The starting design was a nanobody (VHH) of 126 residues, set against bacterial ferrous iron transport protein A. Every structure here was predicted, and every change in binding came from a computational model that judged those structures, with nothing measured.

Starting nanobody: EVQLQASGGGLVQAGGSLRLSCAASGRTSRLLAMAWFRQAPGKEREFVTAIFWGSGDSSYTDSVKGRFTISRDNAKNTVYLEMNSLKPEDTAVYYCATGPNVSEETIRNEGAYDYWGQGTQVTVSS

Target: MVLQEKILLKDTVDDLKVKLVKVDAGQMLKARLAAMGLLPGVEFRVINNNHPGPLVIDLKGARIALGRGMAGKIFVKTSDHLKI

Co-folded model of the target and the binder:
């Protein structure tokens, strides 16, 4: 059994599958993220986070670039099934 | 399964410098952070520093700030600890540790780390 800690999206690594837990931000940013489909419970994959510049995710086939400031306000949990 | 190999320890005079390395092998793709802890004779193991693999953000215990620098090489699955201005009180076995479930809130807690190296001895003589 693996205990899953919530972590900041900015701290994830490439190719990791994650589930959104919460956004620690004001209502305007939450609404903007929700409009992109980033709601609590949604699963997505980190495509690129090991480089300077925005964090890129794959949300159901759509690639979304998130700034580092925004990635520092999004809490996720990792999924053990990502590396099949 | 992850194996950690710490190296680079030795004997150095006070004011000197050392560079430690910790190389990770095995199933490394889910590891989120690497930390250094140290244990002096007769004392409990204590947090020294840590770095997140993804963000590169780092944390330091107060007594080493400005003297120690942690860095990472993601391509080699290796972290480095540059230790400058060494003091006799830095004498300890230095352990690297890593795991898939480390967060900003738990990065300083040894219990958050699942995999541990065997350690490397650092001895700073006065």
């Amino acid at each position: 059994m693996v205990l899953q800690e919530k972590i900041l999206l900015k701290d994830t690594v490439d190719d990791l599958k994650v589930k959104l837990v919460k956004v620690d931000a004001g209502q305007m940013l939450k609404a903007r993220l929700a409009a992109m489909g980033l709601l609590p419970g949604v699963e997505f994959r980190v495509i690129n986070n090991n480089h300077p510049g925005p964090l890129v995710i794959d949300l159901k086939g759509a690639r979304i670039a998130l700034g580092r400031g925004m990635a520092g306000k999004i809490f996720v949990k990792t999924s053990d099934h990502l590396k099949i | 399964e992850v194996q950690l190999q710490a190296s680079g320890g030795g004997l150095v005079q006070a004011g000197g410098s050392l560079r430690l390395s910790c190389a990770a092998s095995g199933r490394t793709s889910r590891l989120l952070a690497m930390a250094w802890f140290r244990q002096a004779p007769g004392k409990e193991r204590e947090f020294v520093t840590a770095i997140f693999w993804g963000s590169g953000d780092s944390s330091y215990t107060d007594s080493v700030k400005g003297r120690f620098t942690i860095s990472r090489d993601n391509a080699k699955n290796t972290v480095y600890l540059e230790m400058n201005s060494l003091k006799p009180e830095d004498t300890a076995v230095y352990y690297c540790a890593t795991g898939p479930n480390v967060s900003e809130e738990t990065i300083r807690n040894e219990g958050a780390y699942d995999y541990w190296g065997q350690g490397t001895q650092v001895t700073v003589s006065s």

Numbering runs sequentially along each chain, without an antibody scheme. In CDR1 of the binder, R30 rested against target D80, and L32 lay on the hydrophobic target residues I7 and V13. CDR2 faced target K10 and D11, which sit in a helix. Binder F52 and S55 both touched D11, and S55 also hydrogen-bonded to it. Binder D57 formed a salt bridge with K10 while lying near the like charge of D11, which was also close to E104 of CDR3.

A script chose the edits. Each mutant was built from and compared with the parent sequence, meaning the best design up to that point.

## W53L

W53L left the binder's predicted hold on the target about as it was. In CDR2, the tryptophan had only grazed target V13, and the smaller leucine did the same, which suggests that the large ring contributed little. A salt bridge also appeared between binder E104 and target K10, with no overall benefit. The edit was not kept.

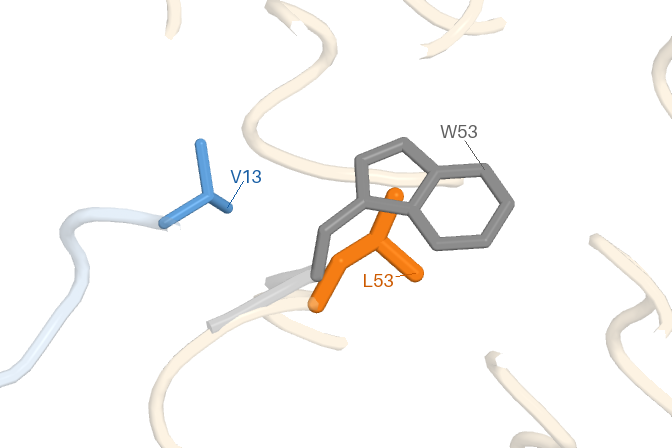
W53L beside target V13, with the old side chain in gray, the new one in orange and the target in blue. Here and below, any dashes link polar atoms that lie close in one sampled model; the text goes by what most predictions agree on, which may be fewer bonds.

## N101L

With N101L, engagement with the target was predicted to fade. This CDR3 asparagine had lightly touched target Q4, E5 and T78, all in loops, whereas the leucine mutant could not be placed on the target reliably. Leucine is similar in size but has no side-chain hydrogen-bonding groups, so it may have been a poor match for these polar neighbours. N101 stayed.

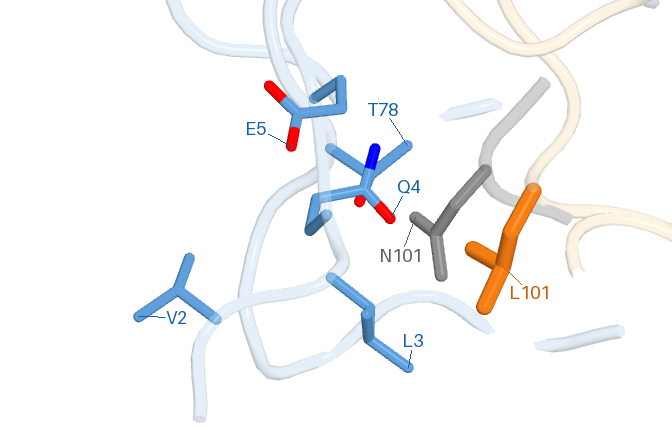
N101L with target V2, L3, Q4, E5 and T78.

## D57G

The D57G mutant was expected to bind less tightly than the parent sequence. Glycine removed the CDR2 carboxylate that had paired with target K10, and the binding pose became uncertain. The salt bridge was probably worth more than any relief from repulsion by target D11, although glycine may also have made the loop more flexible. The edit was dropped.

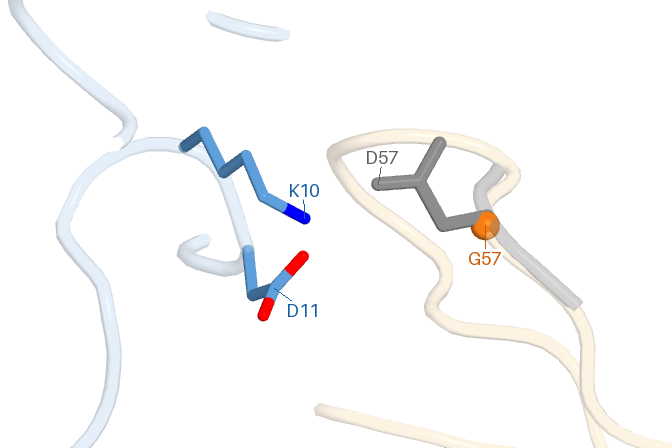
D57G with target K10 and D11.

## F52V

F52V made a worse predicted binder than the parent sequence. The phenylalanine ring in CDR2 had lain against target D11, and with valine no dependable pose emerged. Valine is also hydrophobic, but it is short and branched, and probably could not supply the same broad contact surface. F52 was retained.

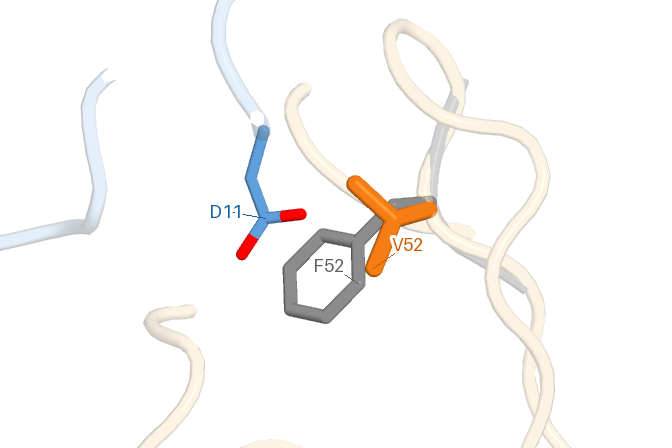
F52V near target D11, with the mutant laid onto the pose of the parent sequence.

## R30G and E104R

Together, R30G and E104R made the modelled hold on the target far tighter. In CDR1, glycine gave up the arginine's contact with target D80 and only brushed target V13. In CDR3, the charge reversal replaced a repulsion from target D11 with a salt bridge to it, and the long arginine side chain also lay against target L8, though its charge was now close to that of target K10. Elsewhere, binder S55 gained a backbone hydrogen bond with target H51, and binder S103 settled against target E5.

The new charge pairing was the more obvious explanation, but this mutant could not separate the two edits. Both were carried forward in the new parent sequence.

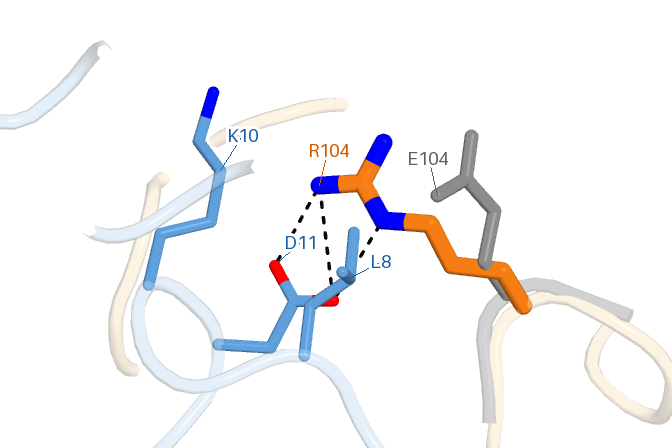
E104R with target L8, K10 and D11.

## R104G

Predicted engagement fell sharply with R104G. Glycine could offer neither the salt bridge to target D11 nor the contact with target L8, and the mutant had no well-defined position on the target. Since G30 was still present, this showed that the parent sequence depended on position 104, and suggested that simply being rid of the original negative charge was not enough. R104 stayed.

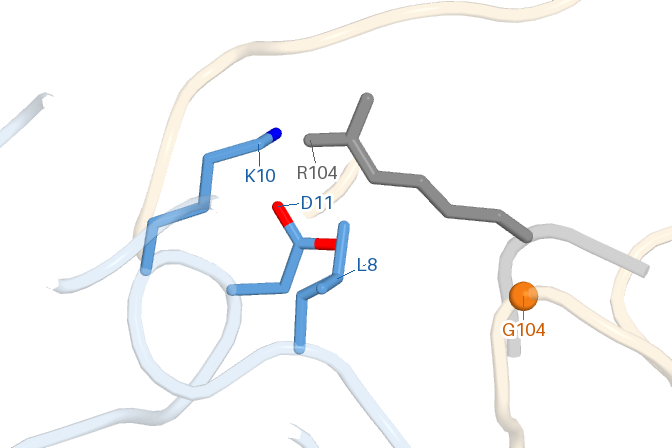
R104G with target L8, K10 and D11.

## L31M

The L31M mutant was computed to bind about as tightly as the parent sequence. Leucine and methionine are hydrophobic side chains of similar size, and each made only glancing contact with target V13. This CDR1 position seemed to lie at the margin of the interface, where a conservative swap mattered little. The edit was not adopted.

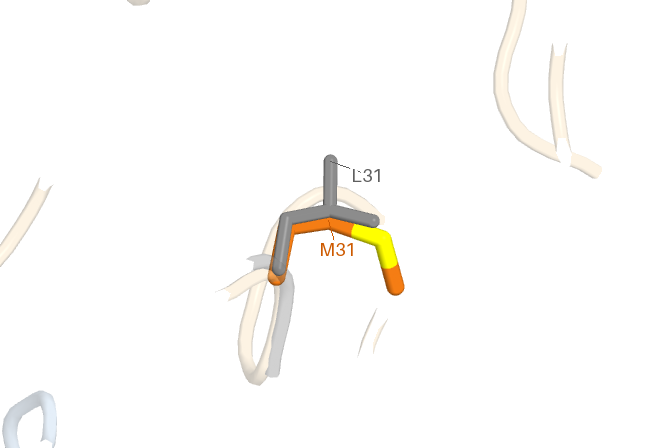
L31M, with no target residue close enough to be drawn.

## G54S and S55G

G54S with S55G gave a far worse predicted binder. In the parent sequence, both CDR2 residues made backbone hydrogen bonds with target H51. S55 also lay against target K10 and D11, with a backbone-to-backbone hydrogen bond to K10 and a further hydrogen bond to D11.

With the glycine and serine exchanged, no reliable pose was found. The swap removed the hydroxyl at 55 and added a side chain at 54, where the loop may need the backbone freedom of glycine. Either could have been responsible, and neither edit was kept.

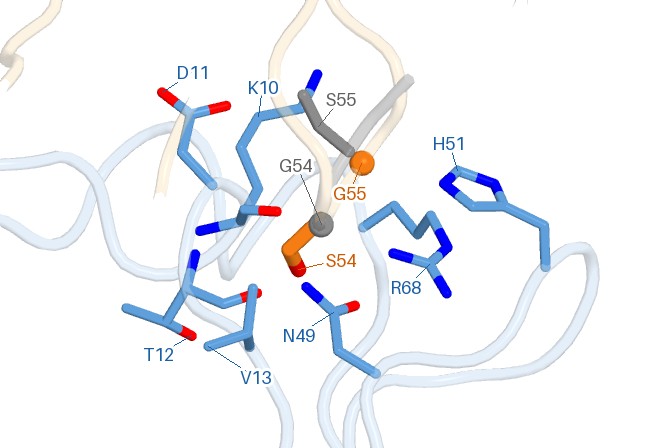
G54S and S55G laid onto the pose of the parent sequence, with target K10, D11, T12, V13, N49, H51 and R68.

## R104V

R104V left the predicted hold far looser, and the binder's placement became uncertain. Valine is hydrophobic and might in principle suit target L8, but it lacks both the reach of arginine and the charge to pair with target D11. Taken with the glycine result, this pointed to a need for a long, positive side chain, even with target K10 nearby. The arginine remained.

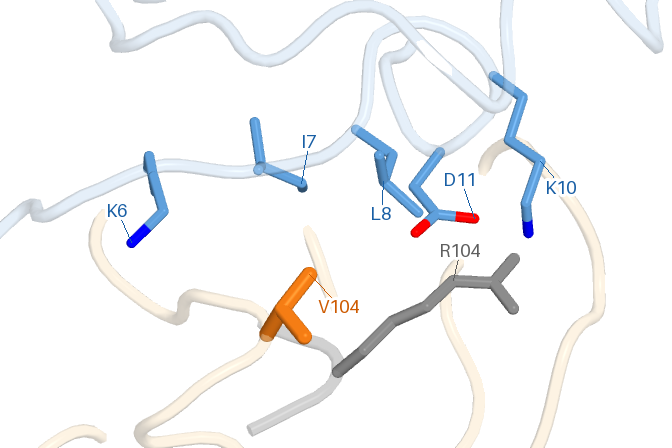
R104V with target K6, I7, L8, K10 and D11.

## N101E

Engagement was expected to weaken with N101E. The asparagine had skimmed target V2, L3 and E5, while the glutamate skimmed Q4 and E5. Binder S55 lost its backbone hydrogen bond with target H51, and binder S103 no longer rested on E5.

A negative charge beside E5 may have nudged the binder out of position. As leucine had also fared worse here, the site appeared to prefer a neutral, polar residue. The edit was discarded.

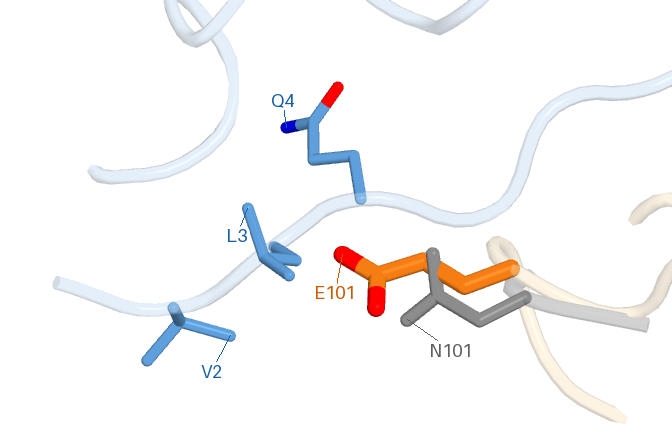
N101E with target V2, L3 and Q4.

## G30T

In the model, the G30T mutant bound about as tightly as the parent sequence. Where glycine had just reached target V13, threonine rested on target L16, in a strand. Over in CDR3, binder N101 gained hydrogen bonds to the backbone of target L3 and E5 and sat more closely against E5.

These added contacts brought no clear gain, for reasons the structure did not reveal. Position 30 apparently did not need to be glycine specifically, but the parent sequence kept G30.

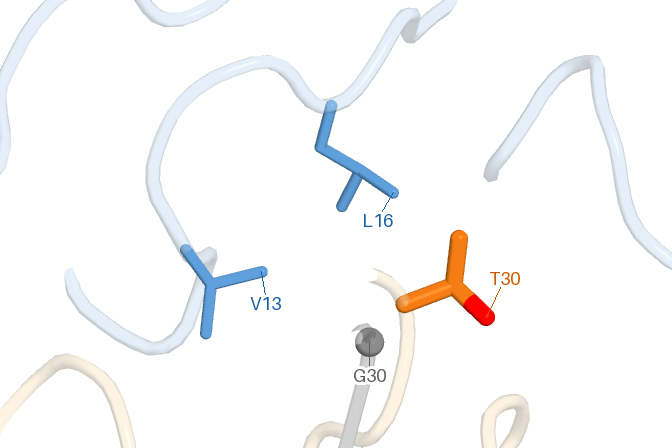
G30T with target V13 and L16.

## R27K and S55D

The mutant carrying R27K and S55D was predicted to be a much worse binder, and it had no trustworthy pose. R27, in CDR1, had made no consistent contact with the target, and lysine preserved its charge. S55 had been hydrogen-bonded to target K10, D11 and H51, and aspartate would put a negative charge directly beside D11. That made S55D the likelier cause, although it was not tested alone. Both edits were dropped.

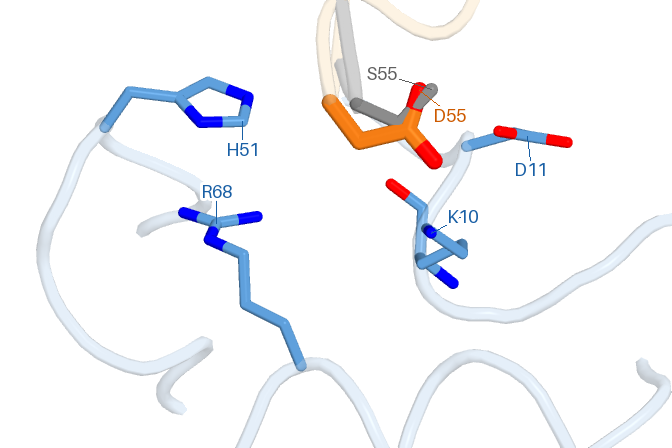
S55D laid onto the pose of the parent sequence, with target K10, D11, H51 and R68.

## W53Y

W53Y tightened the predicted hold on the target. Tyrosine only grazed target V13, just as tryptophan had, so the contacts did not explain the improvement. Leucine had made no difference at this position in the starting design, so smaller size alone was an unlikely reason. A compact aromatic ring with a polar tip may have suited the CDR2 loop better. Y53 became part of the parent sequence.

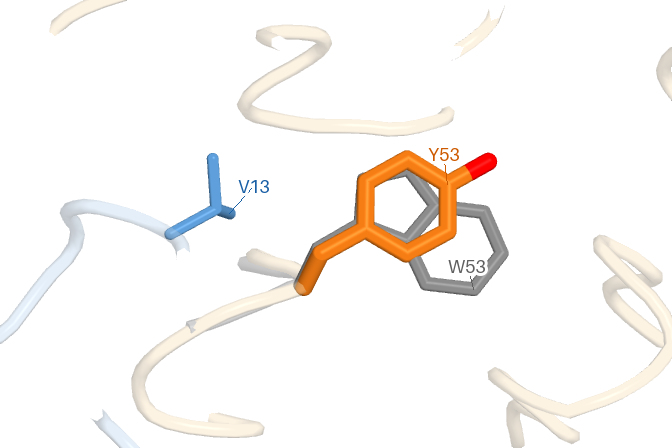
W53Y beside target V13.

## G54D and S55R

Modelled engagement dropped steeply with G54D and S55R. The mutant had no settled pose to replace the one in which G54 and S55 bonded to target H51, and S55 to target K10 and D11. Arginine might have been attracted to D11, but it is much bulkier than serine and would also sit near the positive K10, while aspartate added bulk and charge at 54. The edits could not be judged separately, but this closely fitted stretch of CDR2 seemed intolerant of change. Neither was kept.

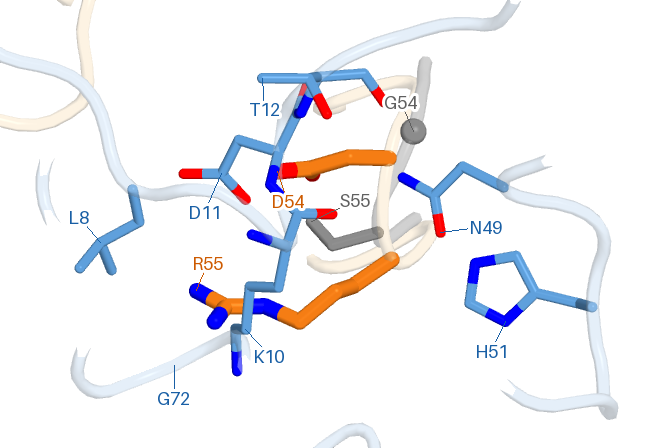
G54D and S55R laid onto the pose of the parent sequence, with target L8, K10, D11, T12, N49, H51 and G72.

## F52R

The F52R mutant was computed to bind far less tightly than the parent sequence. Phenylalanine had lain against target D11, so a positive charge here might have looked attractive, yet the mutant could not be positioned with any certainty. Binder R104 already paired with D11, and a flexible arginine could not reproduce the shape of the ring. As with valine, the result suggested that the flat aromatic surface was what mattered. F52 stayed.

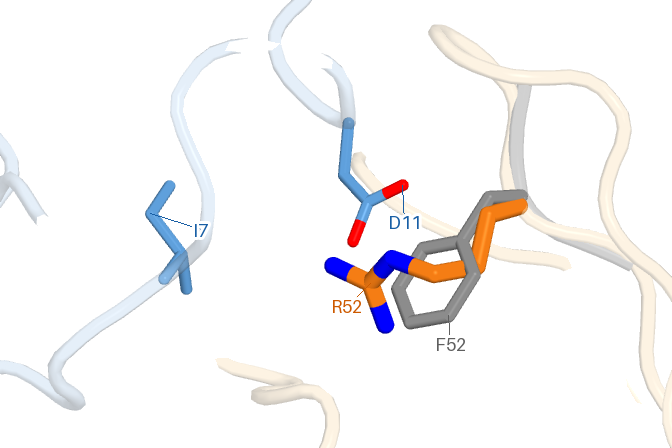
F52R laid onto the pose of the parent sequence, with target I7 and D11.

## P100T

P100T made a better predicted binder than the parent sequence. The CDR3 proline had no lasting contact with the target, while threonine lightly touched target T78 and K83. Next door, binder N101 came to rest against target Q4 and E5 and hydrogen-bonded to the backbone of E5.

Removing the rigid proline may have let the loop fit this segment more closely. Similar N101 contacts had appeared with G30T without a gain, however, so they may not be the whole explanation. T100 was carried forward.

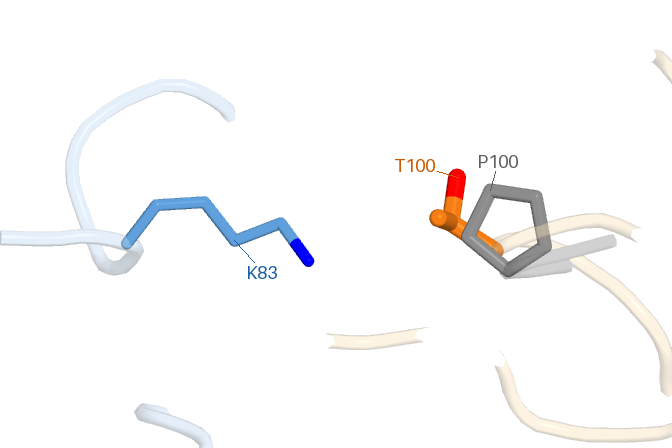
P100T with target K83.

## L32F and D57L

L32F and D57L together left the modelled hold far looser, with no reliable pose. L32 in CDR1 had fitted against target I7 and V13, where a larger phenylalanine may have been crowded. Leucine at 57 removed the charge that paired with target K10, a loss that had also appeared costly with D57G. The share of each edit was unresolved, and both were dropped.

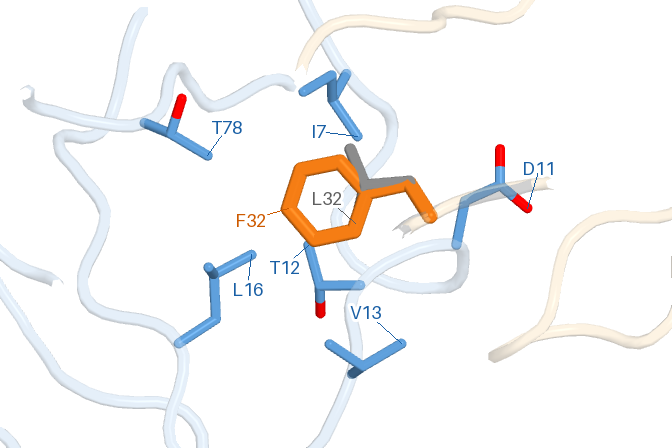
L32F laid onto the pose of the parent sequence, with target I7, D11, T12, V13, L16 and T78.

## D57L and S103G

With D57L and S103G, predicted engagement faded greatly and the pose was again uncertain. Leucine could not form the salt bridge with target K10, and glycine removed the CDR3 serine that had rested on target E5 and hydrogen-bonded to it. Every mutant lacking D57 had fared worse, which supported a role for that salt bridge, but the cost of S103G alone remained unknown. Neither edit was adopted.

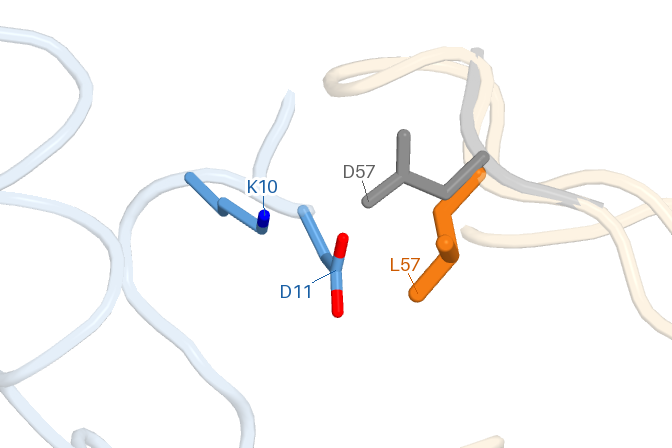
D57L laid onto the pose of the parent sequence, with target K10 and D11.

## The final design

The best design overall was the P100T mutant, which carried R30G, W53Y, P100T and E104R relative to the start. It was predicted to bind far better than the starting design, and its interface was modelled with confidence.

Final nanobody: EVQLQASGGGLVQAGGSLRLSCAASGRTSGLLAMAWFRQAPGKEREFVTAIFYGSGDSSYTDSVKGRFTISRDNAKNTVYLEMNSLKPEDTAVYYCATGTNVSRETIRNEGAYDYWGQGTQVTVSS

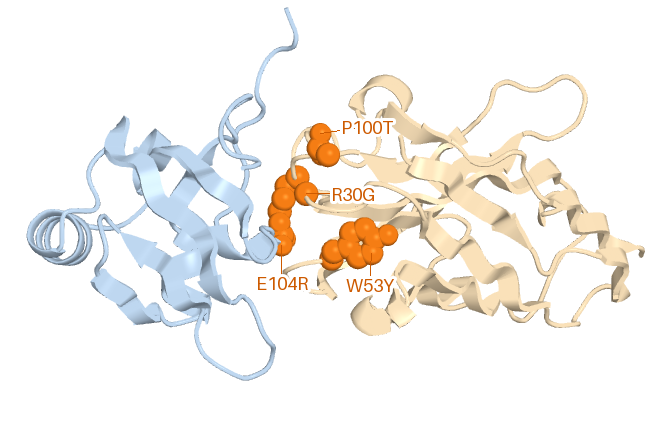
The whole final complex, with the target in pale blue, the binder in pale orange and the side chains that differ from the start as orange spheres.

## What the target wants from a binder

The predictions favored a binder built around target K10 and D11, with an opposite charge for each: an aspartate at binder position 57 for K10, and an arginine at 104 to pair with D11 and lie against target L8. They also favored the aromatic F52 against D11, and the small G54 and S55 with their hydrogen bonds to target K10, D11 and H51. Those two residues, like L32 on target I7 and V13, were only changed in paired edits, so their individual importance was less certain.

Along target L3 to E5, the models favored neutral, polar residues in CDR3. N101 bonded to the target backbone, S103 bonded to E5, and the untested T106 rested against E5. Threonine was preferred to proline at 100, and tyrosine to tryptophan at 53, while positions 30 and 31 tolerated modest changes.

The predictions argued against short, uncharged residues at 104, loss of the charge at 57, loss of the ring at 52, a hydrophobic or acidic residue at 101, and remodelling of G54 and S55. A positive charge near target D11 was favored at 104 but not at 52, so charge appeared to help only where the side chain also fitted.